The target is a MADF domain-containing protein from ants (Formicidae).

Target sequence: MFYKEDEDGNLLDDISESKELDKEIISIVRANRFLYNKNEKLYSNTQMKRLAWTTIGENLSKKKTGVEVEHRFAQLRQRFVKERKKVIQSQGRSGAGASHQIYTPQWDLYNDLMFLADTIKHRK

Starting nanobody, numbered sequentially along the chain: QVQLQESGGGLVQAGGSLRLSCAVSGITFSDAIMYWYRQAPGKQRELVAIILVGDITNYADSAKGRFTISRDNTKNTVYLQMDNLKPEDTAVYYCNAGGVYGSYWGQGTQVTVSS

Backbone model:
């Protein structure tokens, strides 16, 4: 799957509400593994995933369509993948010298998305 | 093996209520996404209600405000409480379990709403 980068995962009007809404989305997706884990049989079932995204959208504190929720999670995942790559690359370099520090993500939601770490392949 | 058994269907007058149950075995029920579908004669099967892991629910427009999906993980059972029933609700109702193991269907239970 190919994602175009959008660093503006948050709009200015929605920054504080968007962060809390993002946490709601992340929490529900984490519990429903077929939405993100390719090893789940339902992962390839487009209709059931559409129903789940719509269900999430109806249950958010600010209601969203299933398409909006799915798109937002894709943006969050894309940013997590980039941040995770920086961390992993800094760990490979740290074996070469004590003067290099491991990259520490500055993004508040990074740790909330760590459940995705095992689903992401990084080529070295 | 995975088994789903619906019960609680029957004949009811318009305006009445029924509670459907679906007992599930052969999977880790607390990890399952549960669905209720229905199929009226000559029509395609349609979604009625969904409950995700974490008890996040949604309903078809025809069911909103009248039907309630719930689950009891200690009994491995999903429920559909149907209130203010209308003749248009007459159908065979099916439960479906989705999750790690794929998608599984029950045999269905008949609901008939007379005017």
């Amino acid at each position: 799957m190919f994602y175009k980068e959008d660093e503006d995962g948050n709009l200015l009007d929605d920054i504080s509400e968007s962060k809390e809404l993002d946490k709601e989305i992340i929490s529900i997706v984490r519990a429903n593994r077929f939405l993100y884990n390719k090893n789940e049989k339902l992962y390839s079932n487009t209709q059931m995933k559409r129903l789940a995204w719509t269900t999430i959208g109806e249950n958010l504190s600010k209601k969203k369509t299933g398409v909006e929720v799915e798109h937002r999670f894709a943006q969050l995942r894309q940013r997590f993948v980039k941040e995770r790559k920086k961390v992993i690359q800094s760990q490979g370099r740290s074996g070469a010298g004590a003067s290099h520090q491991i990259y520490t993500p500055q993004w508040d939601l990074y740790n909330d998305l760590m459940f995705l770490a095992d689903t992401i392949k990084h080529r070295k | 093996q995975v088994q789903l058994q619906e019960s609680g269907g029957g004949l009811v007058q318009a305006g009445g209520s029924l509670r459907l149950s679906c007992a599930v075995s052969g999977i880790t029920f607390s990890d399952a996404i549960m669905y209720w579908y229905r199929q009226a004669p000559g029509k395609q099967r349609e979604l009625v209600a969904i409950i995700l892991v974490g008890d996040i629910t949604n309903y078809a427009d025809s069911a909103k405000g009248r039907f309630t999906i719930s689950r009891d993980n200690t009994k491995n059972t999903v429920y559909l409480q149907m209130d203010n029933l209308k003749p248009e609700d007459t159908a065979v109702y099916y439960c479906n379990a989705g999750g790690v193991y794929g998608s599984y269907w029950g045999q269905g239970t008949q609901v008939t709403v007379s005017s």

All structures here are predicted, and every binding outcome is computed from them rather than measured.

The first mutant is L52V, and predicted affinity decreases sharply. In the starting design, L52 of the binder's CDR2 rests against the target's N32, A52 and T55. With valine, the complex cannot be placed reliably. Valine is also hydrophobic, but it is shorter and branches next to the backbone, so it probably cannot fill the same space.

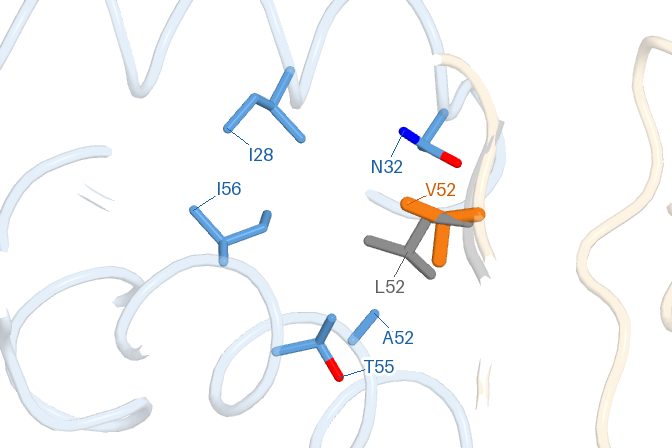
L52V laid onto the earlier pose near target N32, A52 and T55, with the old side chain gray, the new one orange and target residues blue. In every panel, a dashed line is a polar contact in that particular model; only those that persist from model to model count as bonds in the text.

I56D, also in CDR2, ranks lower than the starting design. The isoleucine lies against the target's I28, T55 and N59, all in helices, whereas the aspartate mutant has no dependable pose. A likely reason is the cost of stripping water from a charged group beside the nonpolar target I28.

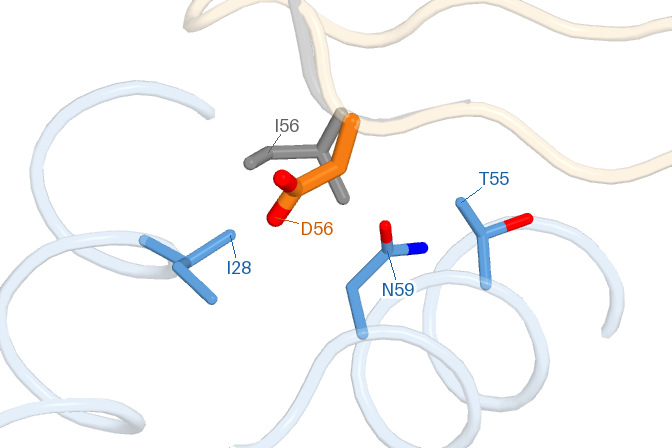
I56D with target I28, T55 and N59.

For L52M, predicted affinity is lower. Leucine's contacts with target N32, A52 and T55 again give way to an uncertain binding mode. The loss is smaller than with valine, perhaps because methionine keeps the reach and hydrophobicity of leucine while lacking its forked shape.

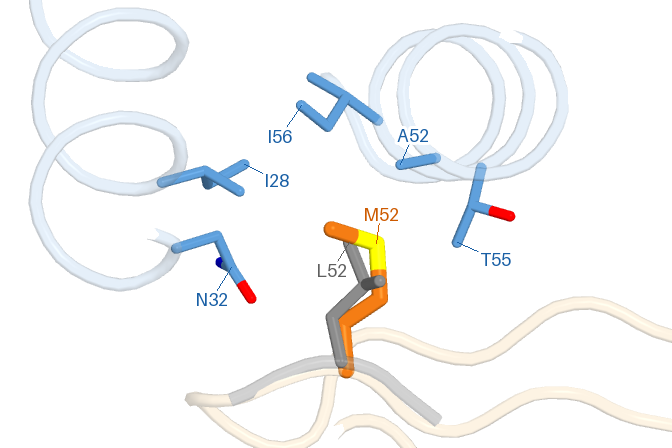
L52M with target I28, N32, A52, T55 and I56.

The CDR2 substitution I50S is predicted to be strongly deleterious. The binder's I50 covers L51 and T55, which lie one turn apart on a target helix, and with serine no clear pose emerges. Serine removes both carbon branches of isoleucine, which probably leaves too little side chain to cover this patch.

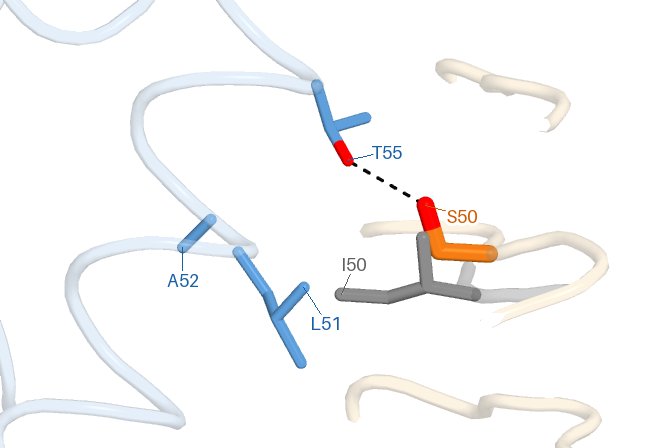
I50S with target L51, A52 and T55.

With V53M in CDR2, predicted affinity decreases. The valine touches target A31 while its backbone hydrogen-bonds to target N32. Methionine keeps that bond but trades the contact with A31 for one with N32. The compact valine may simply fit the small alanine better than a long, flexible chain does.

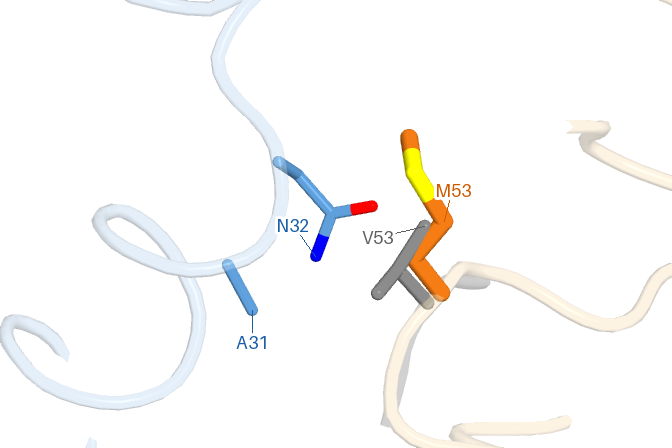
V53M with target A31 and N32.

L52T ranks far lower than the running best, still the starting design. No trustworthy pose replaces the one in which leucine meets target N32, A52 and T55. Threonine has roughly the shape of valine with a hydroxyl in place of a methyl, so it plausibly shares the same lack of reach.

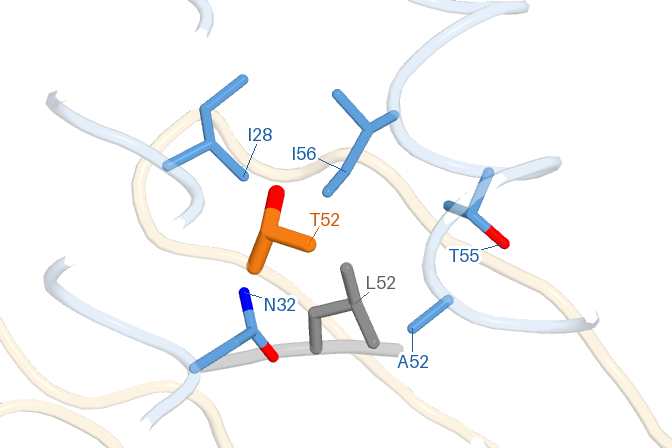
L52T with target I28, N32, A52, T55 and I56.

Predicted affinity is much lower for L52N, and the pose is again unresolved. Asparagine branches at the same carbon as leucine, but presents a polar amide where leucine offers methyl groups to target A52 and T55. Together, these mutants suggest that binder position 52 needs both length and a nonpolar tip.

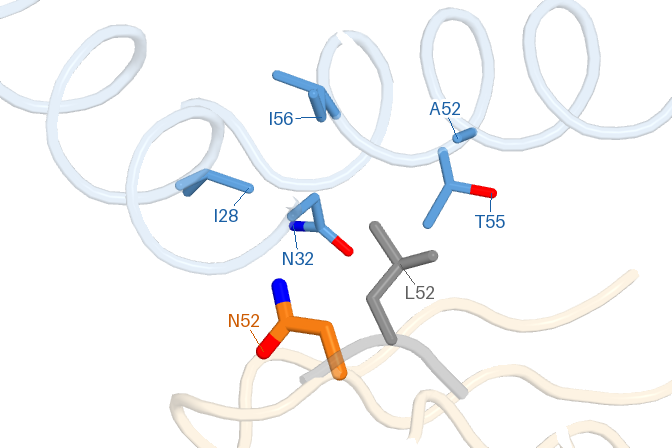
L52N with target I28, N32, A52, T55 and I56.

N58E, in CDR2, brings a large decrease in predicted affinity. The binder's asparagine sits against target T55 and E58, while the glutamate mutant cannot be positioned with confidence. The substitution adds a negative charge beside the target's own glutamate, so repulsion is a reasonable explanation.

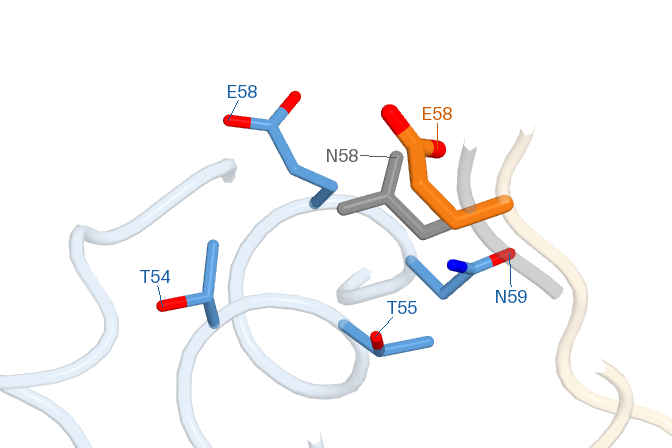
N58E with target T54, T55, E58 and N59.

With I56P, predicted affinity increases, and this mutant becomes the running best. Proline keeps isoleucine's contacts with target I28 and N59 but gives up T55. Elsewhere, binder Y35 gains target L51, while binder I50 loses target T55 and binder N58 loses target E58. These exchanges alone do not explain the gain. Unlike aspartate, proline keeps the site nonpolar, and its ring may also hold CDR2 in a suitable shape.

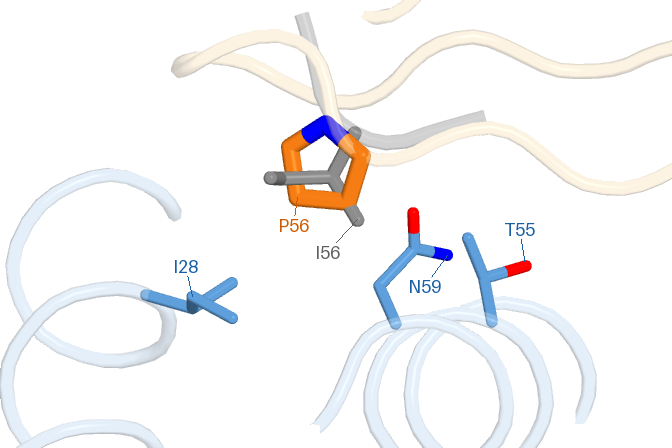
I56P with target I28, T55 and N59.

T57A, made in CDR2 on the I56P background, is predicted to be neutral and is not kept. Threonine and alanine both hydrogen-bond to target N59 through the backbone, which probably explains why the side chain can be trimmed. A salt bridge between binder D31 and target R33, present in the running best, disappears without evident cost.

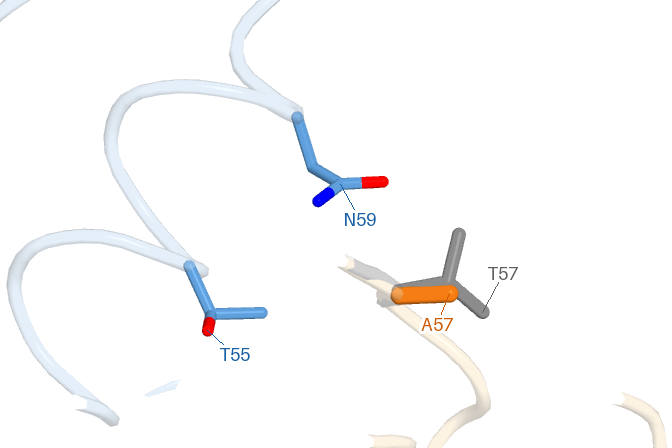
T57A with target T55 and N59.

G102W, in CDR3, ranks far below the running best. The glycine only grazes K41 and L42 in a target loop. Tryptophan makes firmer contact with K41, but binder D31 loses its salt bridge to target R33, and binder Y35 loses target L51. The large ring may push the binder out of its fit, or the loop may need glycine's backbone freedom.

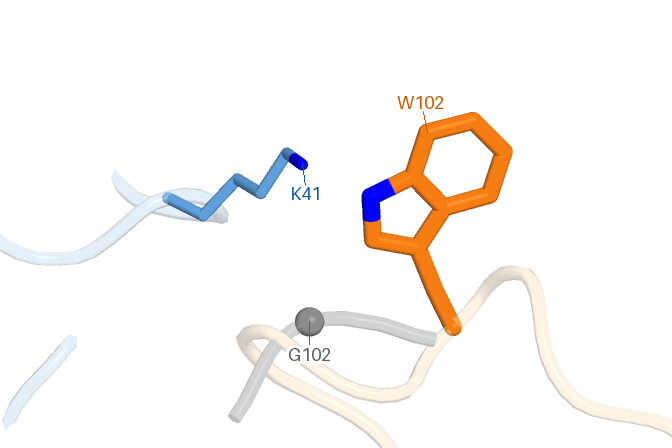
G102W with target K41, the old binder laid onto the new pose.

T57W is predicted to be highly deleterious. Where threonine makes a backbone hydrogen bond to target N59, tryptophan leaves the whole binding mode in doubt. Since alanine is tolerated, the likely problem is excess bulk at a place where the binder's backbone must approach the target helix closely.

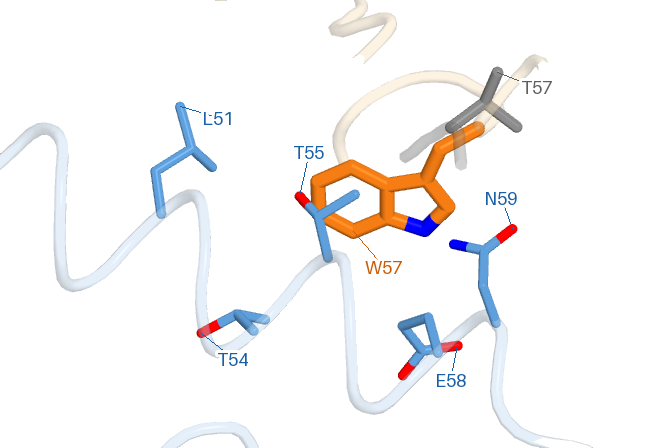
T57W laid onto the earlier pose near target L51, T54, T55, E58 and N59.

Predicted affinity decreases with the CDR3 substitution G98I. Glycine scarcely reaches target L42, whereas isoleucine settles against both L42 and M48, and the bridge from binder D31 to target R33 is lost. The new hydrophobic contacts look favorable, so they do not account for the result. A bulky, branched residue may strain the loop.

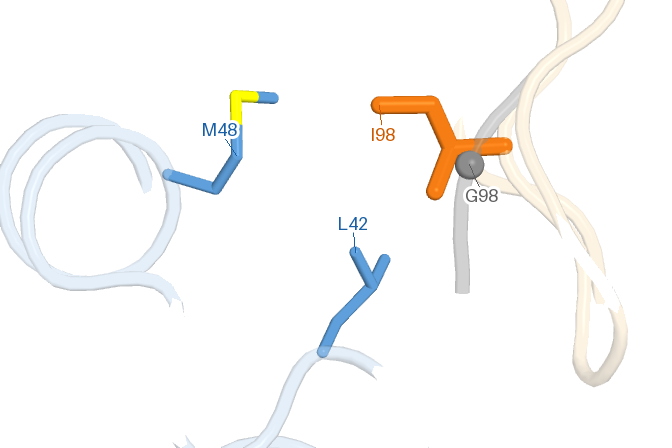
G98I with target L42 and M48.

S103E, also in CDR3, ranks higher and joins I56P in the running best. Serine has no consistent contact with the target, but glutamate reaches target M48, presumably through the nonpolar stem of its longer side chain. Binder N58 also regains target E58. The salt bridge from binder D31 to target R33 is lost here too, which suggests that it is dispensable.

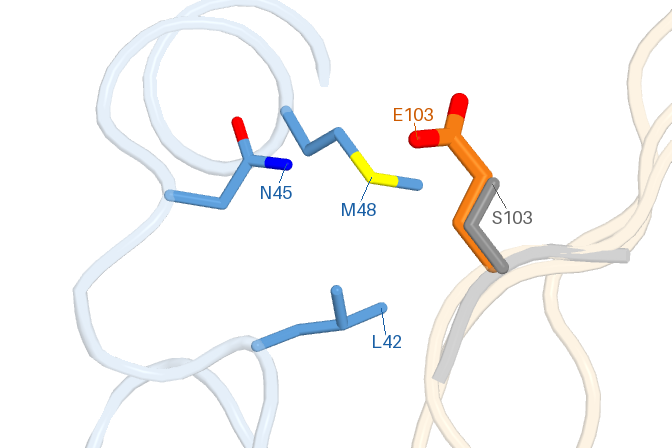
S103E with target L42, N45 and M48.

On the I56P+S103E background, G98S leaves predicted affinity essentially unchanged and is not carried forward. Glycine brushes target L42 and M48, serine brushes only L42, and binder N58 slips away from target E58. Set beside G98I, this suggests that the position accepts a small side chain more readily than a bulky one.

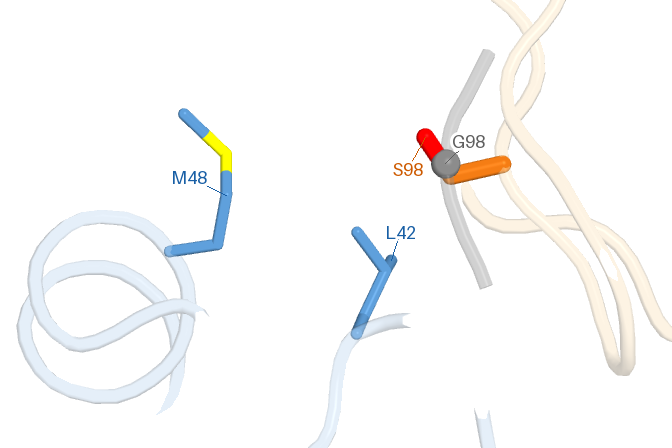
G98S with target L42 and M48.

For I50P, predicted affinity is far lower. In the running best, binder I50 touches both L51 and T55 of the target, but the proline meets target A31 in a shifted pose. Contacts also vanish between binder V53 and target N32, binder N58 and target E58, and binder V100 and target E40. Proline lacks a backbone NH and may distort the strand leading into CDR2, displacing the rest of the interface.

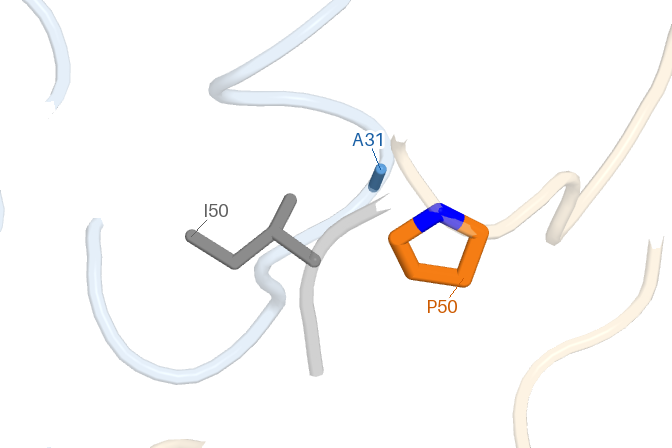
I50P with target A31, the old binder laid onto the new pose.

I50T ranks about level with the running best, which stays as it is. Threonine makes only light contact with target L51 and T55, where isoleucine fits closely, and binder N58 loses target E58. Threonine shares isoleucine's branching at the beta carbon, which serine and proline lack, and this may be enough to preserve the pose. The comparison with serine is imperfect, because I50S was made before I56P and S103E were in place.

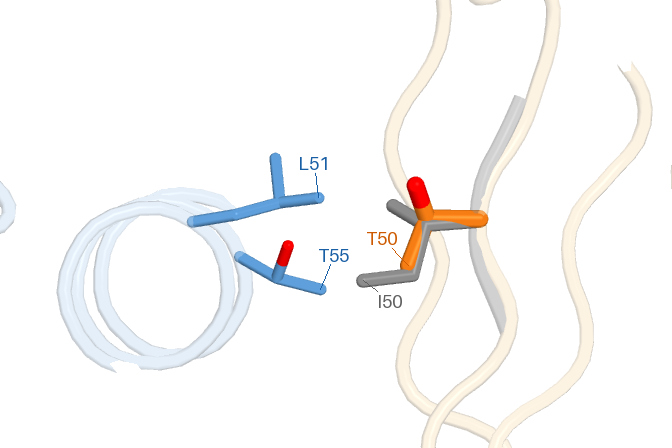
I50T with target L51 and T55.

The CDR1 substitution I33Q is predicted to be beneficial and is kept. Isoleucine lies against target F34. Glutamine retains that contact and adds a hydrogen bond to target N32. The gain probably comes from matching a mixed surface, with the carbon stem meeting the aromatic ring and the amide finding a polar partner.

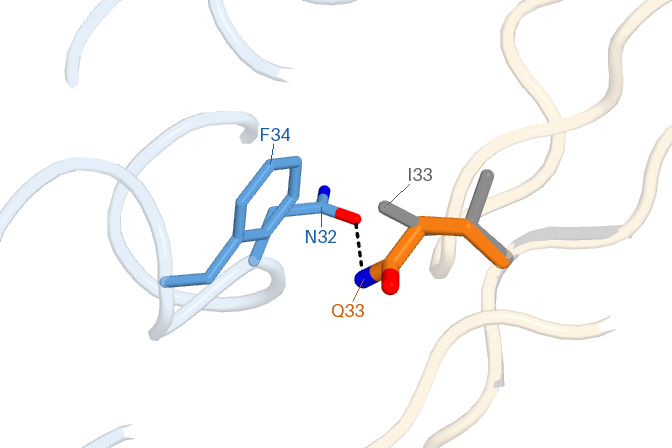
I33Q with target N32 and F34.

The best design overall is I33Q+I56P+S103E, which ranks far higher than the starting nanobody and has a confidently predicted interface.

Final sequence: QVQLQESGGGLVQAGGSLRLSCAVSGITFSDAQMYWYRQAPGKQRELVAIILVGDPTNYADSAKGRFTISRDNTKNTVYLQMDNLKPEDTAVYYCNAGGVYGEYWGQGTQVTVSS

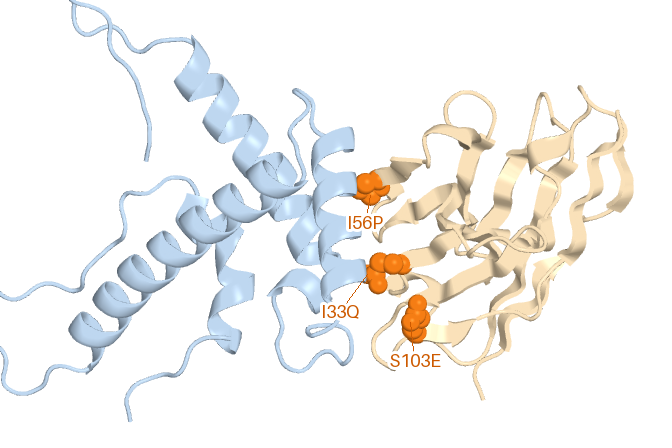
The final complex, with the target pale blue, the binder pale orange and the side chains of I33Q+I56P+S103E as orange spheres.

Against this target, the predictions favor a binder whose CDR2 fits closely against the helical surface formed by target I28, A31, L51, A52, T55 and N59. Binder position 52 is especially demanding, with leucine preferred to every shorter, more polar or more flexible replacement tried. Position 50 favors a beta-branched residue, isoleucine or threonine, over target L51 and T55. Valine suits position 53, proline suits position 56, and neutral asparagine suits position 58 beside the target's glutamate. The backbones of binder residues 53 and 57 hydrogen-bond to target N32 and N59, and position 57 does well with either threonine or alanine.

Around this core, the predictions favor long polar side chains that can also make nonpolar contact: glutamine at binder position 33 for target N32 and F34, and glutamate at 103 for target M48. Binder Y35, L47 and V100 complete the modelled interface, though they were never varied. The predictions disfavor negative charge at binder positions 56 and 58, serine or proline at 50, methionine at 53, and bulky residues at 57, 98 and 102. At 98 and 102, predicted affinity decreases even though the larger side chain gains contact with the target.